User: The target is a thioredoxin family protein from Bacillaceae.

Target sequence: MIEWTGEQAAKQILHEDRVMLYVYTPLCGTCQLAKKMITVIEAALPSLTIGMLDLNYSPQLARDFQIESVPCLLLFQKGKMVKRIYAFQSVEYLYHELKDWQ

Starting nanobody sequence: QVQLVESGGGLVQAGGSLRLSCAASGFTVSNALAAWFRRAPGKEREFVAAILWSGDITFYADSVKGRFTISRDHAKNTVSLQMNSLRPEDTAVYYCAARDFDDDYSDYGNEFAYWGQGTRVTVSA

A model of the two together, with the target as the first chain:
């Protein structure tokens, strides 16, 4: 994953056909496991573009994207959010959610 | 510094088994993602299997699921790939790769920081 500022994330969402945004905070206990799970997905699906965003530096995005908790994976298509994932469940679950998003 | 060395490749008949091993030196794989990739002649490198060291989480490509098993040995600092029910389409050079989550010098992109030289597996009909 690539660390983005809120401005960089907004530019990626606007300019790329498909964007995935992983939203976290440094003090989030479950975010470390979620990050590792996403890294396995990146290995299996190398064409995905995945950014990561520390929500502490972009609190307005929590309101704009209606983010209720972290960790959160947001899926955008053609500038529009089409999915929010809060329950990461397993690598198998995430793979099946994302495999058609390459 | 960090080196990954694959072994266990060879020639085997269809339906047979092979066990690949990846020895890591220069770091401990205790907080790492280890993976196997393969490249068939004239094709692009493809994902085979991965293991999260700390969480015992494994994941497999659909083409190998149920036939291949990835595992680790903490004492030997190795990652292994048990390949059963081999098919001619499994013929490839197999590569071990690792990403260390404690390594601040690693790019957070889709790339693994460490790669082995590869070991050739040939499955004859």
């Amino acid at each position: 994953m690539i660390e983005w500022t809120g401005e960089q994330a907004a530019k990626q969402i606007l300019h790329e056909d498909r964007v995935m945004l992983y939203v976290y905070t440094p003090l989030c206990g479950t975010c470390q496991l979620a990050k590792k799970m996403i890294t396995v997905i990146e290995a299996a699906l190398p064409s995905l573009t995945i950014g990561m965003l520390d929500l502490n530096y972009s609190p307005q995005l929590a309101r704009d994207f209606q983010i209720e908790s972290v960790p959160c994976l947001l899926l955008f298509q053609k500038g529009k959010m089409v999915k929010r994932i809060y329950a990461f469940q397993s690598v198998e679950y995430l793979y099946h959610e994302l495999k058609d998003w390459q | 510094q960090v080196q990954l060395v694959e072994s266990g490749g060879g020639l085997v008949q269809a339906g047979g088994s092979l066990r690949l091993s990846c020895a890591a030196s220069g770091f401990t794989v205790s907080n790492a993602l280890a993976a196997w990739f393969r490249r068939a002649p004239g094709k692009e490198r493809e994902f085979v299997a991965a293991i999260l060291w700390s969480g015992d989480i494994t994941f497999y490509a659909d083409s190998v699921k149920g036939r291949f098993t990835i595992s680790r040995d903490h004492a030997k600092n190795t990652v292994s790939l048990q390949m059963n029910s081999l098919r001619p389409e499994d013929t490839a050079v197999y590569y071990c790769a690792a990403r260390d989550f404690d390594d601040d010098y690693s790019d957070y992109g889709n790339e693994f920081a460490y790669w082995g030289q590869g070991t050739r597996v040939t499955v004859s009909a």

Reply: All structures and binding effects here are computational predictions, not experimental measurements.

User: Numbering each chain sequentially, what verdict would you give the binder edit R99Q?

Reply: Neutral; predicted binding is flat. R99 in CDR3 rests against target T39, while glutamine finds no lasting partner, so that contact seems dispensable. The starting design remains the current lead.

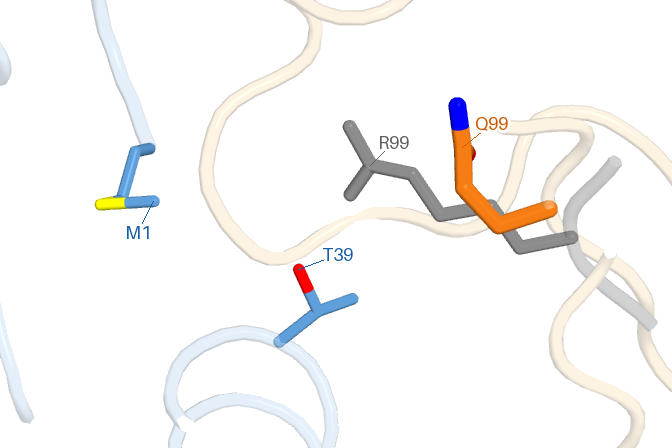
R99Q near target M1 and T39, with the old side chain gray, the new one orange and target residues blue. Only one of the repeated predictions is pictured each time, with dashes for its possible hydrogen bonds; some don't hold up in repeat predictions, and the text doesn't count them.

User: Is F59Y/F101L likely to harm binding?

Reply: Yes, it is predicted to be very harmful. In the current lead, F59 in CDR2 nestles among target V40, A44, V91, E92 and Y95, and F101 in CDR3 lies against target K36 and T39. The variant cannot be placed reliably, and this trial cannot apportion the blame.

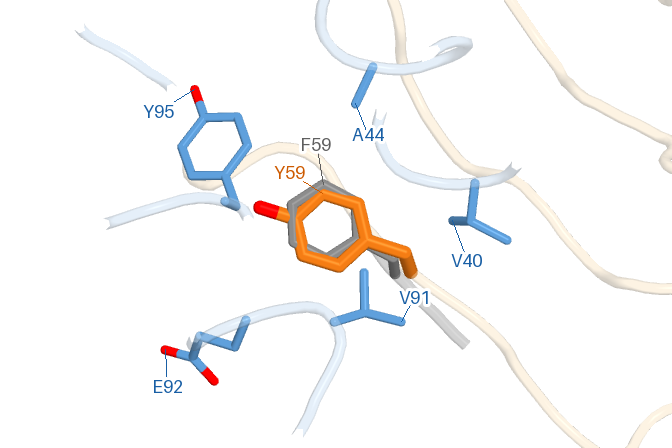
F59Y with target V40, A44, V91, E92 and Y95.

User: Imagine the current lead with only G109R changed. How would its affinity compare?

Reply: Predicted affinity is comparable. G109 in CDR3 forms a backbone-to-backbone hydrogen bond with target M1, which arginine only grazes. That bond appears to matter little, and the edit is not kept.

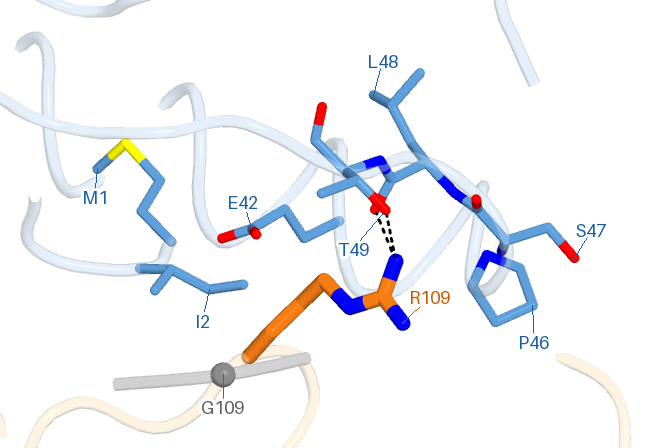
G109R with target M1, I2, E42 and P46 through T49.

User: Does the F59M/N110Y variant still hold onto the target as well?

Reply: No, it is predicted to hold less well. It replaces both the F59 ring and CDR3's N110, which touches target E42 and hydrogen-bonds to the backbone of target P46 and L48. No dependable binding mode emerges, and either edit could be responsible.

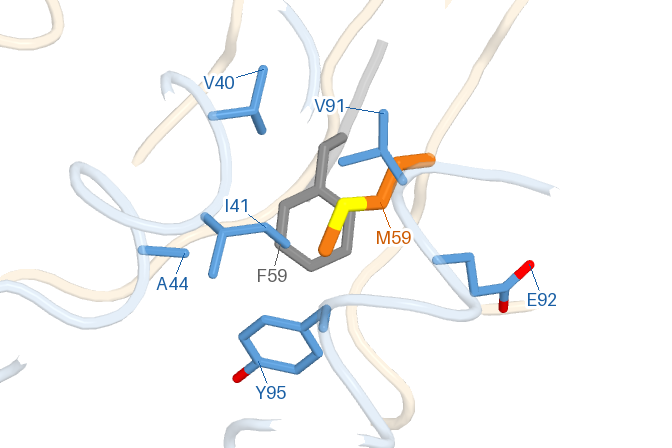
F59M with target V40, I41, A44, V91, E92 and Y95.

User: What is your verdict on F59Y alone?

Reply: Unfavourable; predicted binding falls sharply, and the binder's placement becomes uncertain. Tyrosine adds only a hydroxyl, so the largely nonpolar patch around target V40, A44 and V91 may accommodate the extra size or polarity poorly.

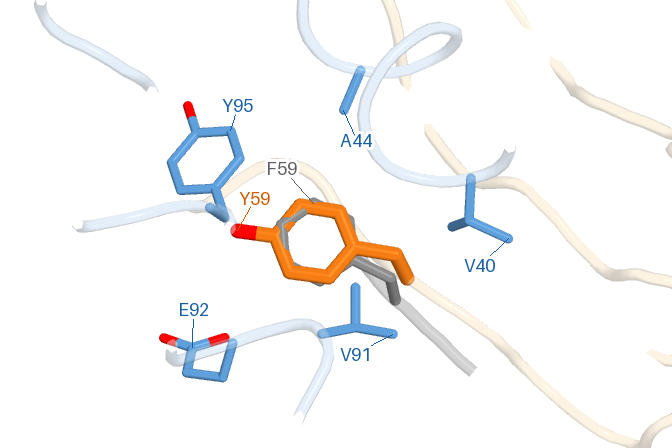
F59Y beside target V40, A44, V91, E92 and Y95.

User: Is F59T/F101D likely to be harmful?

Reply: Yes, a large loss is predicted. Both rings that meet the target's helices give way to small polar side chains, and no reliable complex results. Lost hydrophobic packing is a plausible cause, though the edits are not separated.

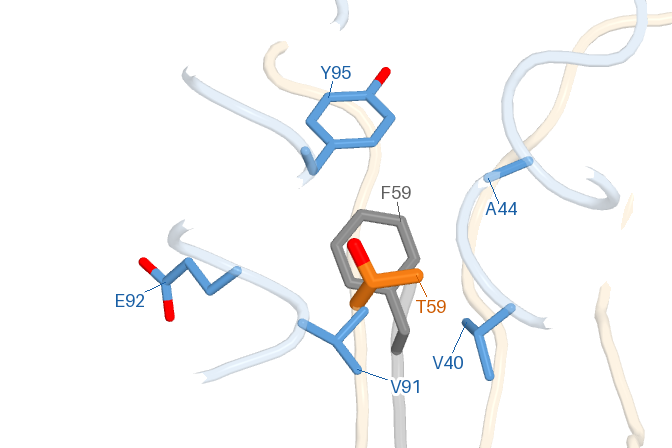
F59T with target V40, A44, V91, E92 and Y95.

User: Suppose the only difference is F101Y/G109W. How would affinity compare?

Reply: Predicted affinity is far lower. The ring beside target K36 and T39 gains a hydroxyl, and the glycine beside target M1 becomes bulky. Either might crowd the interface, but the modelled arrangement is too uncertain to tell.

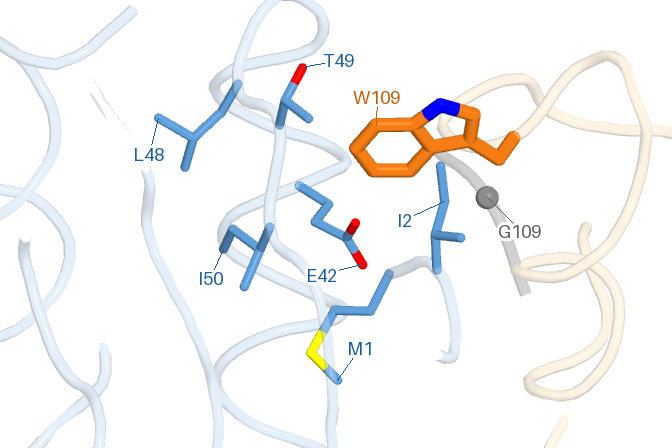
G109W with target M1, I2, E42, L48, T49 and I50.

User: Does F59V/Y108L hold on as well as the current lead?

Reply: No, its predicted hold is much weaker, with no trustworthy placement. Valine probably cannot span the patch that F59 covers. Y108 in CDR3 has no stable target contact, but an effect on loop shape cannot be excluded.

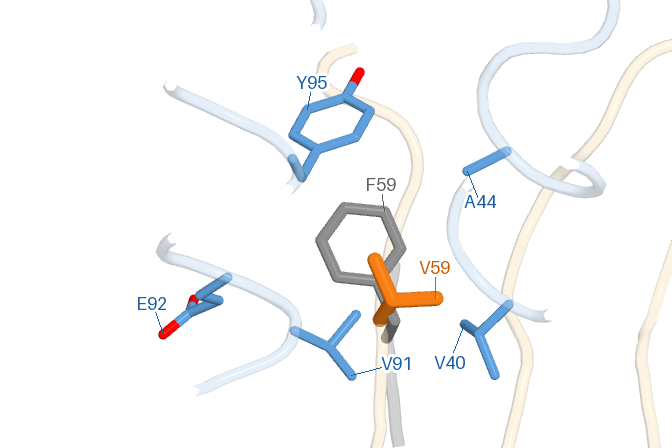
F59V with target V40, A44, V91, E92 and Y95.

User: How would you judge the binder edit L33I?

Reply: Favourable; predicted binding goes up. Leucine at this CDR1 position touches target T39 and V40, and isoleucine also reaches K36. Elsewhere, binder F37, A50 and F101 gain contacts with target A43, V40 and K35, respectively, while binder N110 loses target E42. Branching nearer the backbone may seat the binder more snugly on this helix. This becomes the current lead.

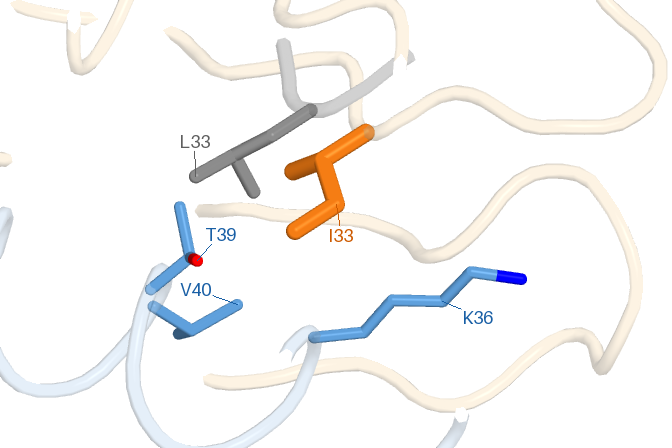
L33I with target K36, T39 and V40.

User: Is D56G/G109P likely to hurt binding?

Reply: No, it is predicted to help. Position 56 in CDR2 has no persistent target contact before or after. G109 has none in the current lead, and proline only brushes target M1, so contacts do not explain the gain. Glycine may ease a turn, or proline may steady CDR3, but neither is isolated. Both are carried forward in the current lead.

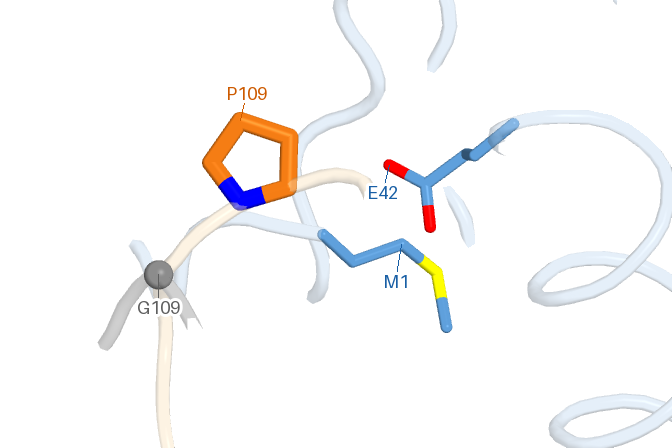
G109P near target M1 and E42, with the old binder laid onto the new pose.

User: Imagine F59Y on this current lead. How would affinity compare?

Reply: It is predicted to be far lower. F59 still occupies the patch between target V40 and Y95, and tyrosine again leaves the docking uncertain, consistent with a poorly tolerated hydroxyl.

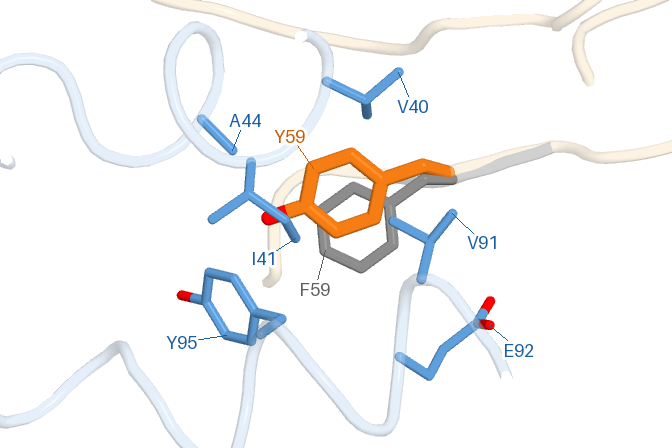
F59Y near target V40, I41, A44, V91, E92 and Y95, with the variant laid onto the earlier design's pose.

User: Does the F101L variant hold on as well as before?

Reply: No, it is expected to hold far less well. F101 lies across target K35, K36 and T39, whereas leucine keeps only T39. The binder shifts: its N31 and I33 lose target K36, and its F37 loses target A43. Binder L52 gains target V40, but binder D62 approaches the similarly charged target E92. The broad ring seems to anchor the binder's orientation.

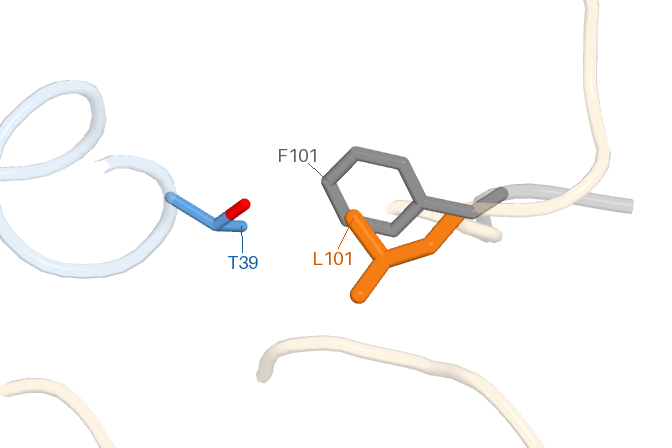
F101L near target T39, with the old binder laid onto the new pose.

User: What verdict does F101G get?

Reply: Unfavourable; predicted binding drops steeply. Glycine leaves no side chain to cover target K35, K36 and T39, and may also loosen CDR3. No convincing complex is modelled.

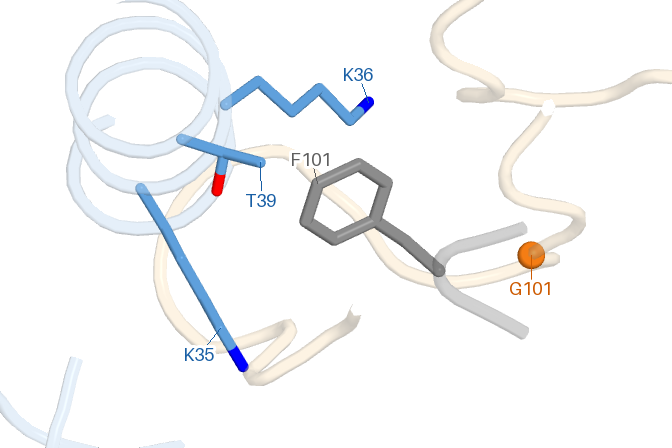
F101G near target K35, K36 and T39, with the variant laid onto the earlier design's pose.

User: Is N110M likely to be harmful?

Reply: Yes, it is predicted to weaken binding. In the current lead, N110 again touches target E42, while methionine makes no lasting contact. A short polar amide probably suits this charged neighbour better.

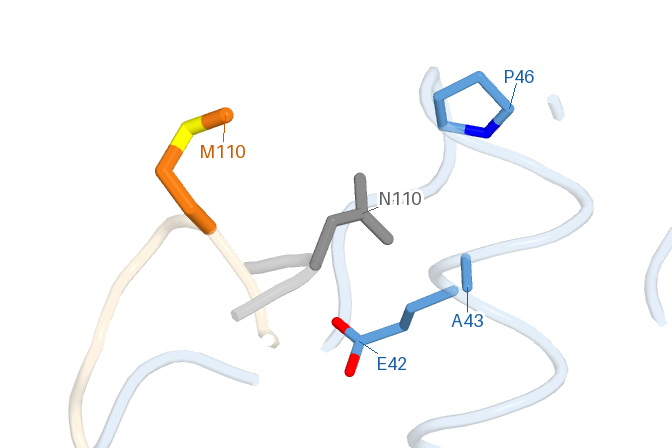
N110M with target E42, A43 and P46.

User: Picture the current lead with just F101S. Where would its affinity stand?

Reply: Far lower, by prediction, with no well-defined placement. Small, polar serine presumably cannot replace a ring lying against target T39 and the hydrocarbon stems of K35 and K36.

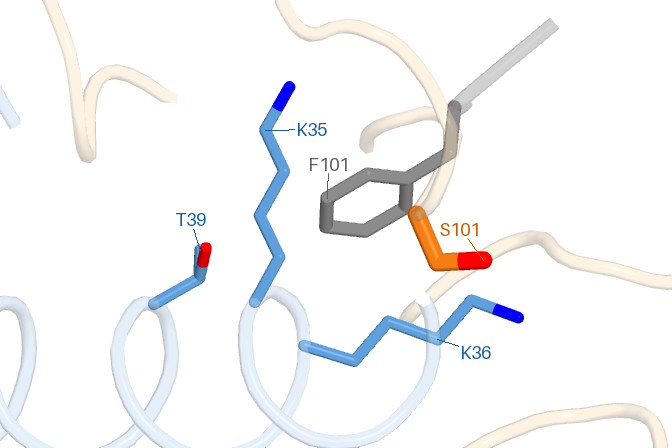
F101S near target K35, K36 and T39, with the variant laid onto the earlier design's pose.

User: Does D107V keep the same hold on the target?

Reply: No, the predicted hold is much weaker, and the docking is unreliable. D107 in CDR3 only skims target M1 and E3, so its contacts do not explain the loss. It may support the loop's shape.

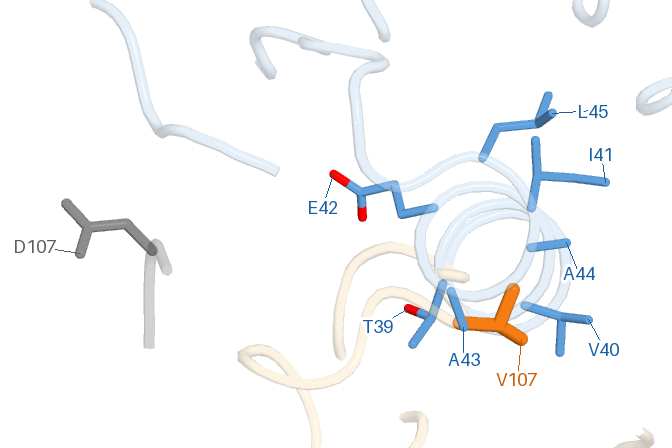
D107V with target T39 through L45, with the variant laid onto the earlier design's pose.

User: What verdict would you give G55E?

Reply: Favourable; predicted binding rises. G55 in CDR2 has no stable partner on the target, whereas glutamate leans against target L33 and forms a salt bridge with target K36. Its hydrocarbon stem and acidic tip appear to suit a leucine next to a lysine. The edit joins the current lead.

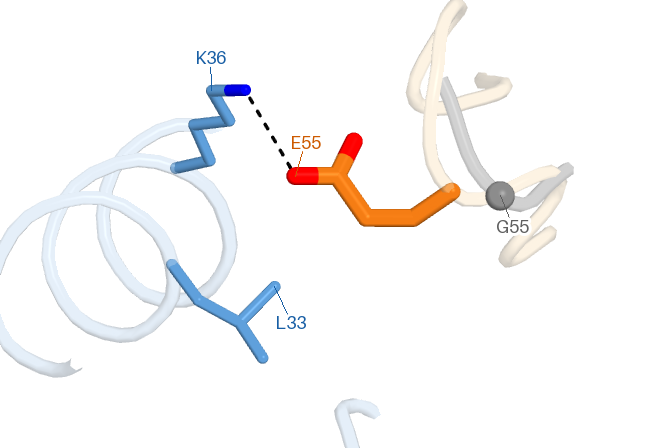
G55E with target L33 and K36.

User: Is N31R/F112L likely to harm binding?

Reply: Yes, a loss is predicted. N31 in CDR1 hydrogen-bonds to target K36, while arginine only grazes Q32 and K36 and may be repelled by the lysine. F112 in CDR3 has a faint contact with target A43 that leucine lacks. The hydrogen bond from binder D62 to target Y95 also disappears, as does a like-charge approach of binder R99 to target K35. Neither edit can be blamed alone.

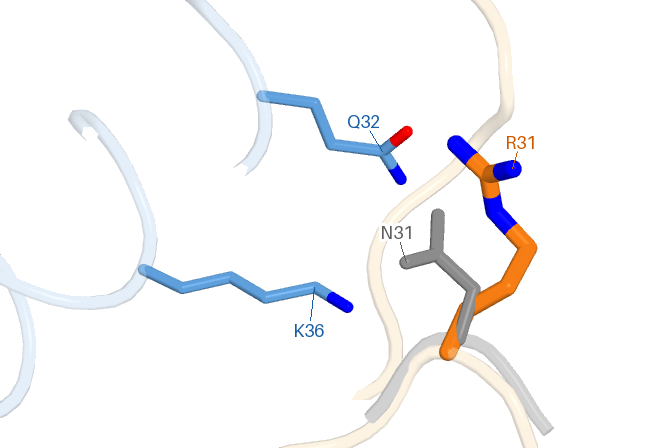
N31R with target Q32 and K36.

User: Imagine F59Y now that E55 is present. How would affinity compare?

Reply: Predicted affinity is lower than the current lead's. Tyrosine stays against target V40, V91, E92 and Y95 but loses A44, and binder D62 loses its hydrogen bond to target Y95. Even when docked, the hydroxyl-bearing ring seems to fit less well.

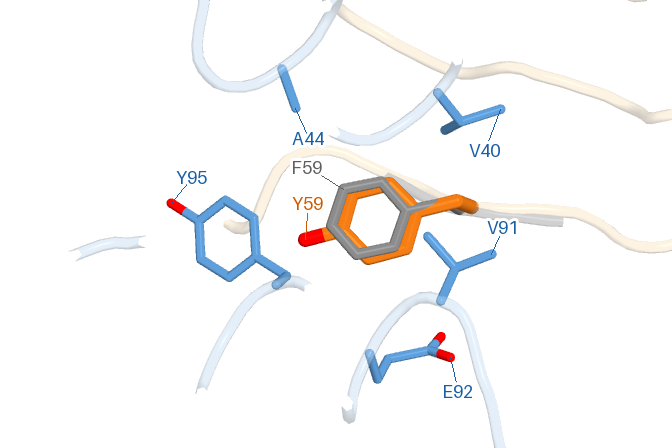
F59Y among target V40, A44, V91, E92 and Y95.

User: Which design is best overall?

Reply: The one carrying L33I/G55E/D56G/G109P. It is predicted to bind far better than the start, with a confidently modelled interface.

Its sequence: QVQLVESGGGLVQAGGSLRLSCAASGFTVSNAIAAWFRRAPGKEREFVAAILWSEGITFYADSVKGRFTISRDHAKNTVSLQMNSLRPEDTAVYYCAARDFDDDYSDYPNEFAYWGQGTRVTVSA

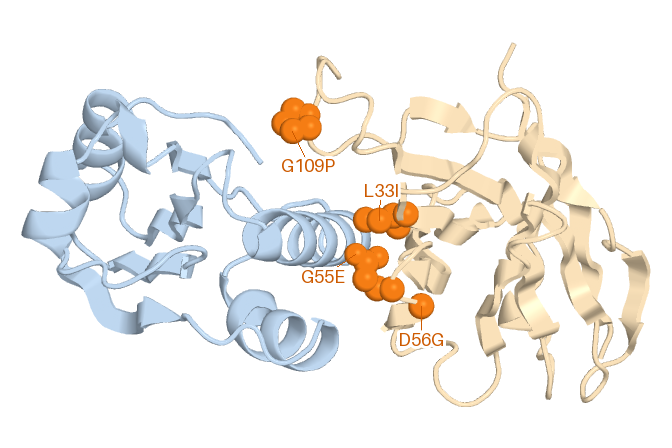
The whole final complex, with the target pale blue, the binder pale orange and side chains that differ from the start as orange spheres.

User: What does this target want from a binder?

Reply: The predictions favour a nonpolar surface against its helices, built around two phenylalanines: binder F59 among target V40, A44, V91, E92 and Y95, and binder F101 across target K35, K36 and T39. Isoleucine is preferred to leucine at binder position 33, with the binder's F37, F47, A50 and L52 completing the packing.

Polar partners surround that core. Binder E55 and N31 engage target K36, and binder D62 hydrogen-bonds to target Y95. In the binder's loops, the predictions favour G56 with P109, and keeping D107 and N110 despite their sparse contacts.

They argue against smaller side chains at binder position 101, tyrosine at 59, and the hydrophobic edits D107V and N110M. Smaller residues at 59 and arginine at 31 also look risky, though they appear only alongside other edits.